Q: How does a small protein grip a site that combines an exposed strand edge, aromatic rings and positively charged side chains? That is the problem posed by a DUF5678 domain-containing protein from the bacterial candidate phyla.

The target sequence, possibly one domain of the protein, is: MAAIDWTKIYKKYKGLWVALKDDEQTVISSGKTLKETAEKAKTKGFEKPIFMRIPQRVSYFAGKNYIR

The starting minibinder, of 86 residues, is: MRLKAYIVDEDGKRSRLIFEDGSVIEVDLSRPKEVTVKVNGKTYIIKKPSEDSAVNVYVDEDGIVSIEVYEYDSSEPYSVERIRLN

This is the structural model for those sequences.
Amino acid sequence: MAAIDWTKIYKKYKGLWVALKDDEQTVISSGKTLKETAEKAKTKGFEKPIFMRIPQRVSYFAGKNYIR
Amino acid sequence: MRLKAYIVDEDGKRSRLIFEDGSVIEVDLSRPKEVTVKVNGKTYIIKKPSEDSAVNVYVDEDGIVSIEVYEYDSSEPYSVERIRLN
Repeated sequence: MAAIDWTKIYKKYKGLWVALKDDEQTVISSGKTLKETAEKAKTKGFEKPIFMRIPQRVSYFAGKNYIR
Repeated sequence: MRLKAYIVDEDGKRSRLIFEDGSVIEVDLSRPKEVTVKVNGKTYIIKKPSEDSAVNVYVDEDGIVSIEVYEYDSSEPYSVERIRLN
């Protein structure tokens, strides 16, 4: 995936969970907990988003979180 | 530090980051009660408090690998491990 979208997500969502589409670049929802983020994504009709928490400083993520 | 390759298996639960300097991070999220992270061949096994836990694995600009475990409805991490990549 392209690193450029990573920078924009990082800047906007520091300290929050995000739910991403399969492109790993499009944010569906965000929240302070995984639960909040997942519930918002579900109300928008996304079945299996990718979840990650955006830390204060990051260059690369490893692994993809799915609920269940 | 520059990423050379990012490899994810078909079910998305196992992934590998390969860096241009030869460093490798491997993550296995397939097990319900633990996560396995391998950093340059050294294995770290981190326990999950429940099957609904999420694991956040990332590397920062200083080459520090962080492994954070969060319970489903908590804003605070259950555990945090930090490992120097090089």

A: A strand edge offers backbone hydrogen bonds, rings offer nonpolar packing, and positive charges offer salt bridges. Here the binder's sixth strand pairs with the target's Ser59 to Ala62. All structures and outcomes come from computation, with nothing measured experimentally. Each mutant is made from the template, the best binder so far.

Q: Binder Leu17 rests on target Tyr60 and Ala62, binder Tyr70 on target Trp17 and Arg53, and binder Tyr72 on target Leu34, Lys35 and Ile67. What comes of tryptophan in place of both Leu17 and Tyr72, with glutamate in place of Tyr70?

A: A large predicted loss, with no reliable bound structure. The bigger rings may crowd the interface, and glutamate probably covers the target's Trp17 poorly.

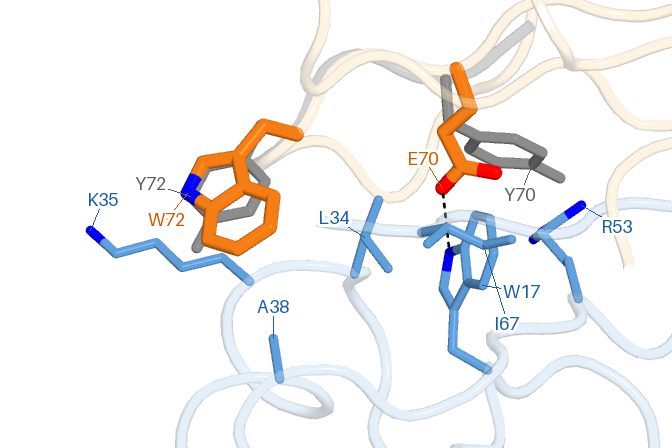
Tryptophan at 72 and glutamate at 70 near target Trp17, Leu34 and Arg53, with old side chains gray, new ones orange and target residues blue. Here and below, any dashes link polar atoms that lie close in one sampled model; the discussion ignores those that don't recur across predictions.

Q: What about leucine in place of Phe19, lysine in place of Tyr58 and threonine in place of Val59? Phe19 and Val59 touch target Tyr60, while Tyr58, on the pairing strand, covers target Pro55, Val58 and Phe61.

A: This mutant ranks far lower, and the model cannot place it confidently. Two more polar side chains on that strand may weaken its nonpolar packing.

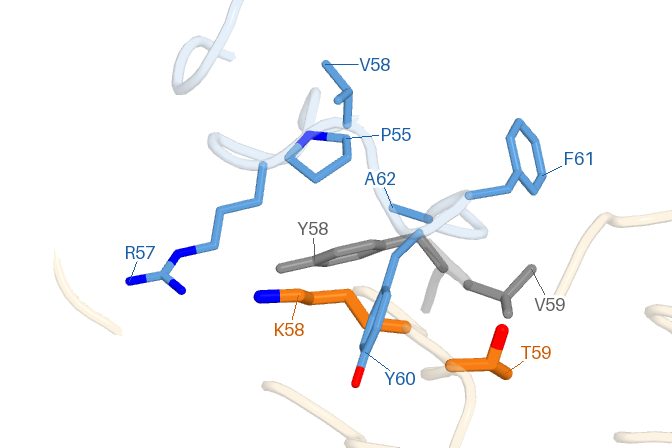
Lysine at 58 and threonine at 59, with target Pro55, Tyr60 and Phe61.

Q: Binder Asp60 lies against target Arg57. Suppose asparagine goes in place of Asp60, phenylalanine in place of Leu17 and arginine in place of Tyr70?

A: Predicted binding is greatly reduced, and no dependable pose emerges. The new arginine could repel the target's Arg53, though its effect is not isolated.

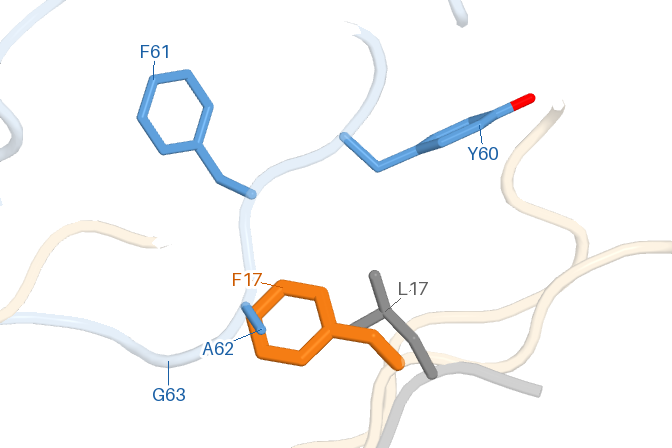
Phenylalanine at 17, laid onto the template's pose, near target Tyr60 and Ala62.

Q: And arginine in place of Leu3, glutamate in place of Asp52 and alanine in place of Glu68? Leu3 packs against target Tyr60 and hydrogen-bonds to it through the backbone. Asp52 grazes target Leu34 and Arg68, and Glu68 grazes target Arg53.

A: That ranks lower. The pose shifts, the new arginine hardly reaches Tyr60, and binder Ser15 and Leu29 lose target Gly63. Leucine may help seat this edge of the binder.

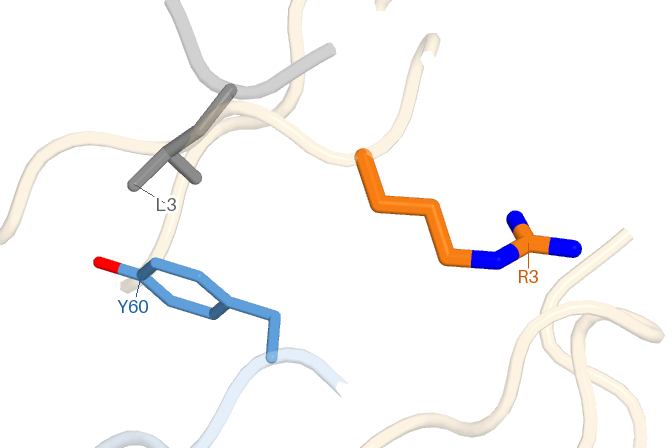
Arginine at 3 beside target Tyr60, with the old binder laid onto the new pose.

Q: Binder Ser74, in a loop, brushes target Lys32 and Thr33. How does asparagine in place of Ser74 fare, with alanine in place of Leu17 and arginine in place of Tyr58?

A: It is less likely to bind, by the model. The arginine still meets target Pro55 and Phe61, but the alanine keeps only target Ala62, and binder Phe19 also loses target Tyr60. Thinner packing around that ring may contribute.

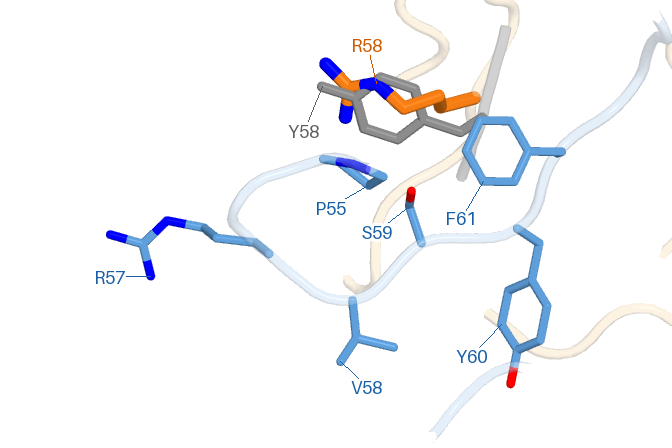
Arginine at 58, with target Pro55, Ser59 and Phe61.

Q: Binder Glu61 forms a salt bridge with target Arg57 and a backbone hydrogen bond to target Ser59. What follows from aspartate in place of Glu61, leucine in place of Val59 and arginine in place of Glu68?

A: The predicted loss is large and the pose uncertain. Leucine may fit the paired strand less well than valine, and the arginine brings like charge near target Arg53.

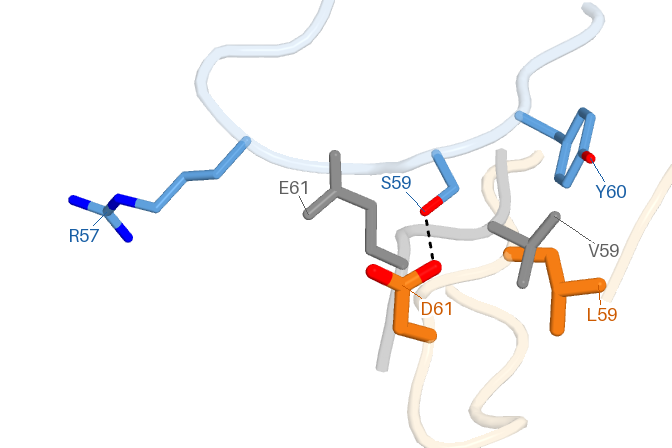
Leucine at 59 and aspartate at 61, with target Arg57, Ser59 and Tyr60.

Q: Binder Asn56 hydrogen-bonds to the backbone of target Arg53. What of aspartate in place of Asn56, with glutamine in place of both Leu17 and Glu61?

A: It ranks far lower, without a trustworthy pose. Aspartate's side chain cannot donate a hydrogen bond, and glutamine at 17 makes a nonpolar contact polar. Either could matter.

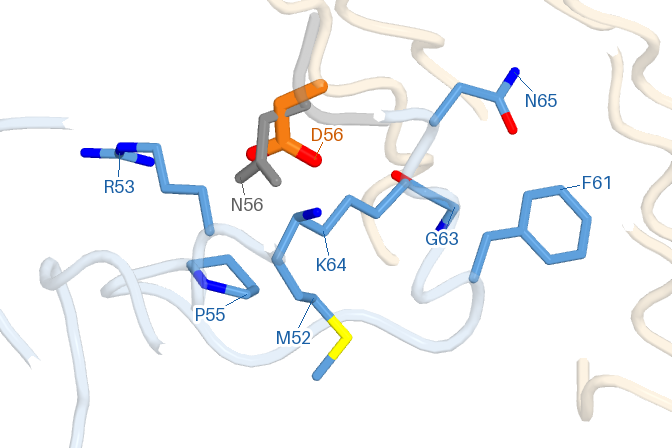
Aspartate at 56, with target Arg53, Phe61 and Asn65.

Q: Binder Val8, on the first strand, just reaches target Lys64. How about lysine in place of Val8, tryptophan in place of Tyr58 and alanine in place of Tyr70?

A: Predicted binding is reduced. The new contacts cannot be read reliably, but alanine presumably leaves the target's Trp17 and Arg53 less covered.

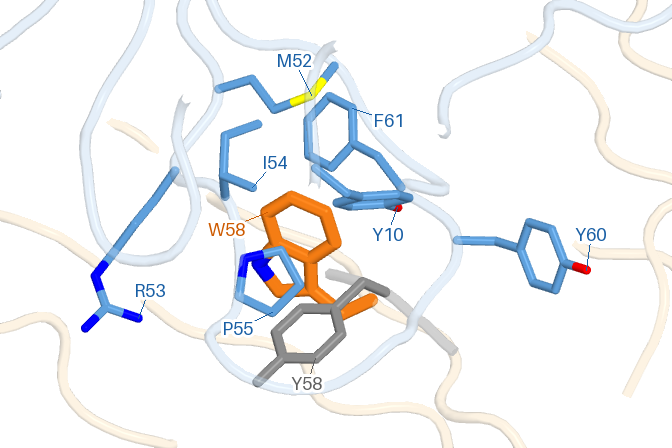
Tryptophan at 58, with target Arg53, Pro55 and Phe61.

Q: Binder Leu29 sits in a loop against target Gly63. What happens with glutamine in place of Leu29, tyrosine in place of Phe19 and glutamate in place of Asp60?

A: A predicted loss. The glutamine hydrogen-bonds to the backbone of target Lys64, but the other two make only glancing contacts, and binder Leu3 lets go of target Tyr60. The new bond apparently cannot offset looser packing.

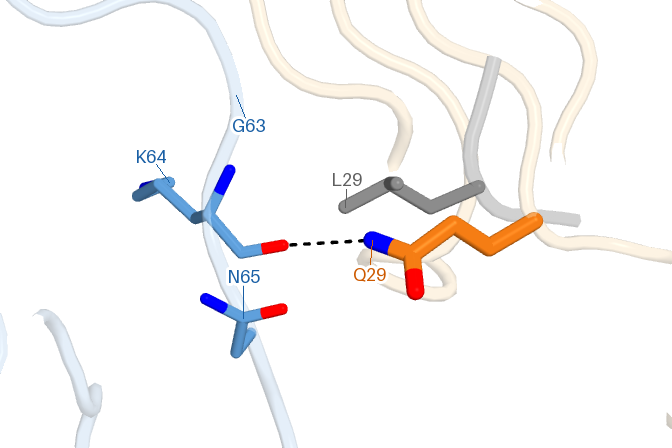
Glutamine at 29, with target Gly63, Lys64 and Asn65.

Q: Binder Ser53 has no lasting contact with the target. What about aspartate in place of Ser53, proline in place of Val8 and glycine in place of Ser74?

A: Predicted binding is essentially unchanged, so the template stays. Only the glycine even brushes the target. Backbone hydrogen bonds to target Ser59 and Tyr60 drop out elsewhere, yet these peripheral substitutions seem tolerated.

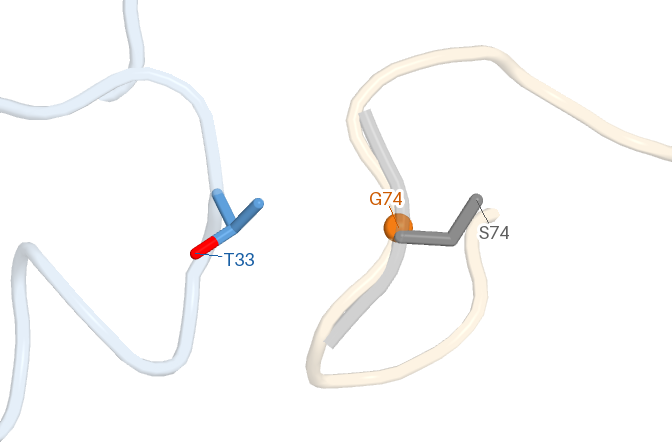
Glycine at 74 beside target Thr33.

Q: Binder Ala54 nestles against target Trp17. Suppose glutamate goes in place of Ala54, leucine in place of Phe19 and histidine in place of Tyr72?

A: The mutant is far less likely to bind, by the model, which finds no convincing placement. A charge pressed against the target's tryptophan may be costly, and histidine offers less nonpolar surface than tyrosine.

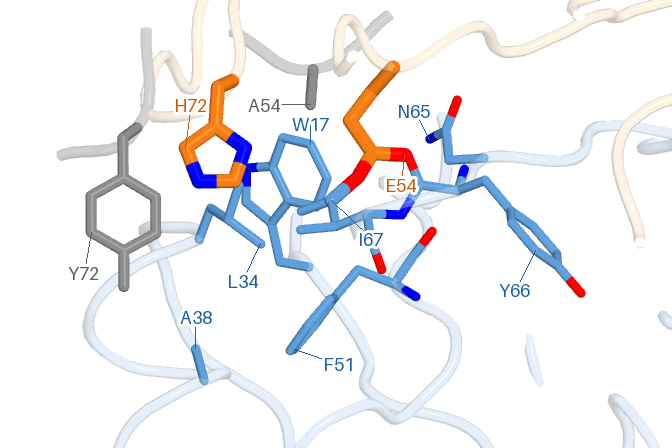
Glutamate at 54 and histidine at 72, with target Trp17, Leu34 and Ile67.

Q: Binder Tyr72 also bonds, backbone to backbone, with target Leu34 and Lys35. What of phenylalanine in place of Tyr72, with tyrosine in place of both Glu61 and Glu68?

A: It ranks lower. Phenylalanine keeps the packing but loses the bond to Leu34. Tyrosine at 61 trades the salt bridge for contact with target Val58 and Tyr60, and binder Asn56 leaves target Arg53. The cost may be spread across these rearrangements.

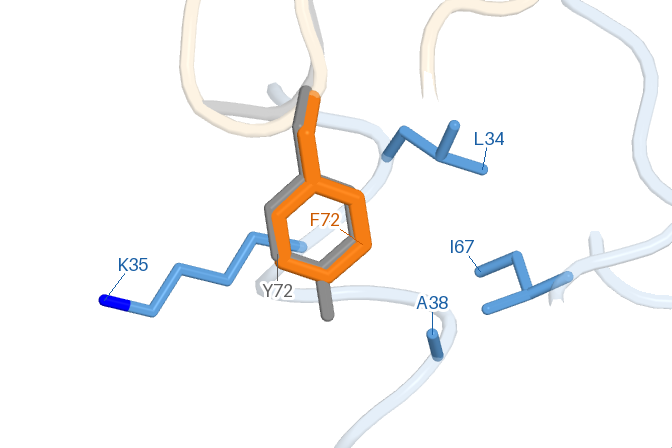
Phenylalanine at 72, with target Leu34, Lys35 and Ile67.

Q: Binder Asp62, like Glu61, pairs with the charge of target Arg57. What about glutamate in place of Asp62, aspartate in place of Glu61 and tyrosine in place of Phe19?

A: Predicted binding is reduced, and the pose is unresolved. The charges are preserved, so altered reach or the added hydroxyl may be responsible.

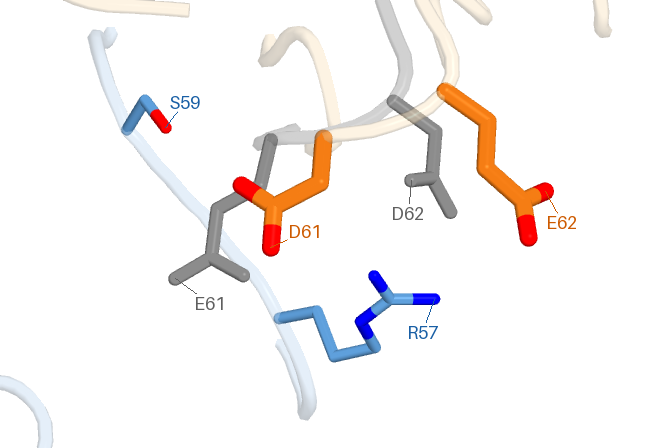
Aspartate at 61 and glutamate at 62, laid onto the template's pose, near target Arg57 and Ser59.

Q: Besides packing, binder Tyr70 hydrogen-bonds to target Arg53. How does leucine in place of Tyr70 do, with histidine in place of Leu29 and serine in place of Glu61?

A: It gives a predicted loss. Leucine still touches target Trp17 and Arg53 but cannot make that bond, while the histidine and serine only skim the target. A new salt bridge from binder Glu68 to Arg53 seems insufficient compensation.

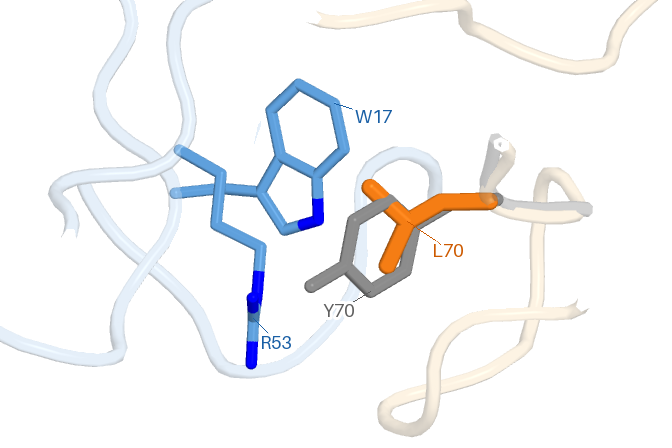
Leucine at 70, with target Trp17 and Arg53.

Q: Around the target's Tyr60 and Arg57 again, what comes of arginine in place of Phe19, threonine in place of Asp60 and histidine in place of Glu61?

A: It ranks about level and is not kept. All three positions lose most or all of their contact, including the salt bridge from 61. The contacts do not explain this tolerance, which cautions against blaming earlier losses on these positions alone.

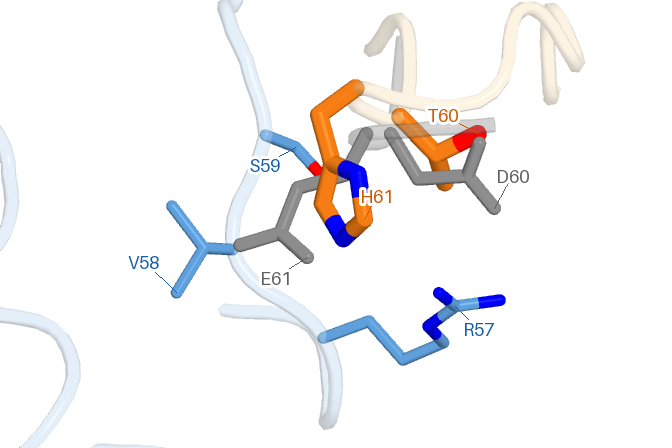
Histidine at 61 and threonine at 60, with target Arg57, Val58 and Ser59.

Q: Binder Val59 pairs its backbone with target Ser59 and Tyr60. What about isoleucine in place of both Val59 and Val8, with methionine in place of Tyr70?

A: Binding is less likely, by the model. Isoleucine at 8 meets target Lys64, but at 59 it loses the bond to Ser59 and the packing against Tyr60. Methionine packs without hydrogen-bonding to target Arg53. Even similar side chains may disturb a close fit.

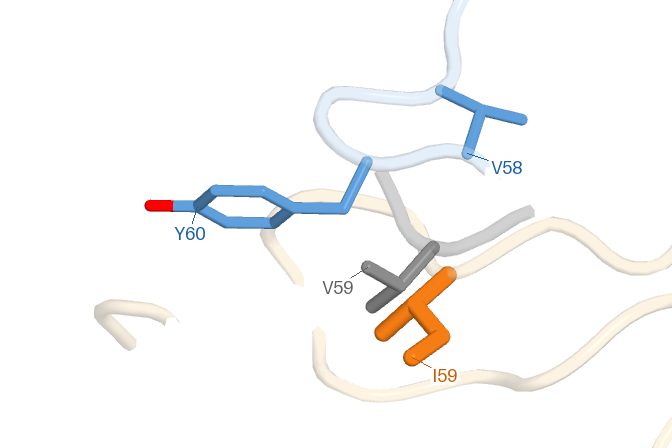
Isoleucine at 59, with target Val58 and Tyr60.

Q: Binder Lys13, in a loop, has no persistent target contact. What follows from tyrosine in place of Lys13, methionine in place of Leu29 and alanine in place of Ser74?

A: A predicted gain, and this mutant becomes the template. The tyrosine lies against target Tyr66, and the methionine stretches along target Gly63, Lys64 and Asn65. Binder Val27 also reaches Gly63, while the alanine remains marginal. Broader packing on this target loop probably helps, though no single substitution can be credited.

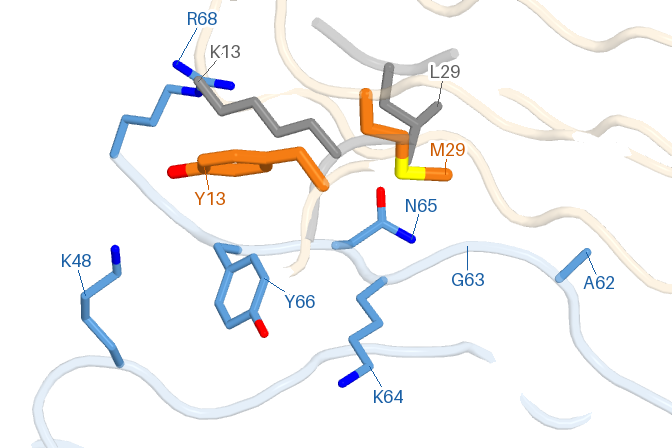
Methionine at 29 and tyrosine at 13, with target Gly63, Lys64, Asn65 and Tyr66.

Q: In that template, Pro49 and Ser53 make no stable contact, and Asp52 grazes target Leu34 and Ile67. What of arginine in place of Pro49, asparagine in place of Asp52 and aspartate in place of Ser53?

A: Predicted binding is improved, and all three are kept. None grips the target, but the backbone of binder Arg31 gains a hydrogen bond to target Arg68. The effect may be indirect, through loop shape or charge.

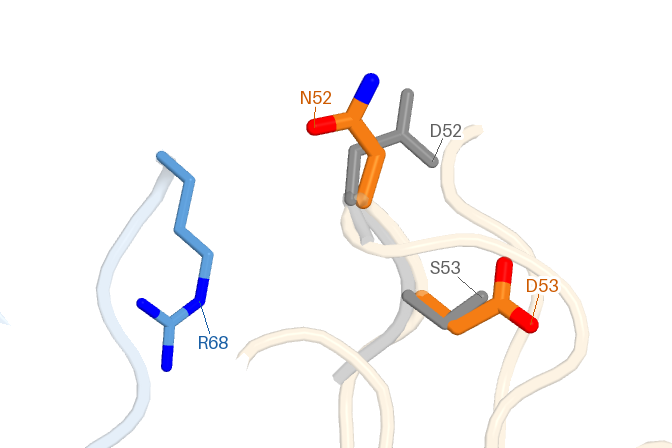
Asparagine at 52 and aspartate at 53, with target Arg68.

Q: Which design is best overall?

A: That one, which ranks far higher than the start and has a confidently predicted interface. It carries Tyr13, Met29, Arg49, Asn52, Asp53 and Ala74.

Its sequence is: MRLKAYIVDEDGYRSRLIFEDGSVIEVDMSRPKEVTVKVNGKTYIIKKRSENDAVNVYVDEDGIVSIEVYEYDASEPYSVERIRLN

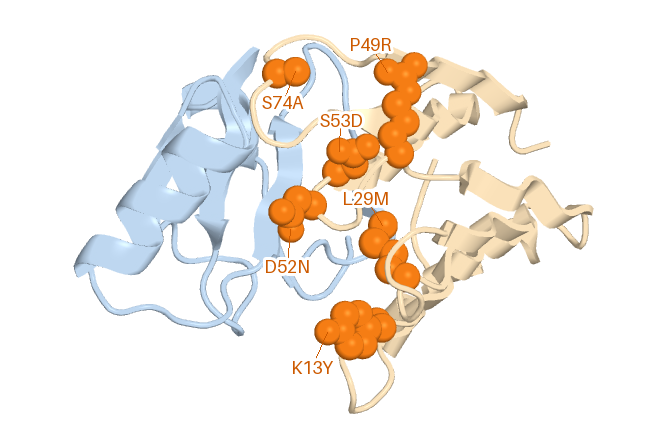
The final complex, with the target pale blue, the binder pale orange and side chains that differ from the start as orange spheres.

Q: What does this target want from a binder?

A: The predictions favor a strand whose Val57 and Val59 pair with the target's Ser59 to Ala62. Along it, they favor small Ala54 against target Trp17, the amide of Asn56 at the backbone of target Arg53, and aromatic Tyr58 over target Pro55 and Phe61. Flanking it, binder Leu17 supplies a medium-sized nonpolar side chain, Tyr70 a ring that also hydrogen-bonds, and Tyr72 a ring against target Leu34, Lys35 and Ile67. Acids at binder positions 60 to 62 complement target Arg57, though the first two appear replaceable in some combinations.

The predicted gains come with that core intact and more contact along the target's Gly63 to Arg68, where binder Tyr13 and Met29 offer a ring and a flexible nonpolar chain. Since the substitutions come in groups, each preference is an inference, but the predictions disfavor resizing the core side chains, putting charge into their packing sites or giving up the hydrogen bond of binder Tyr70.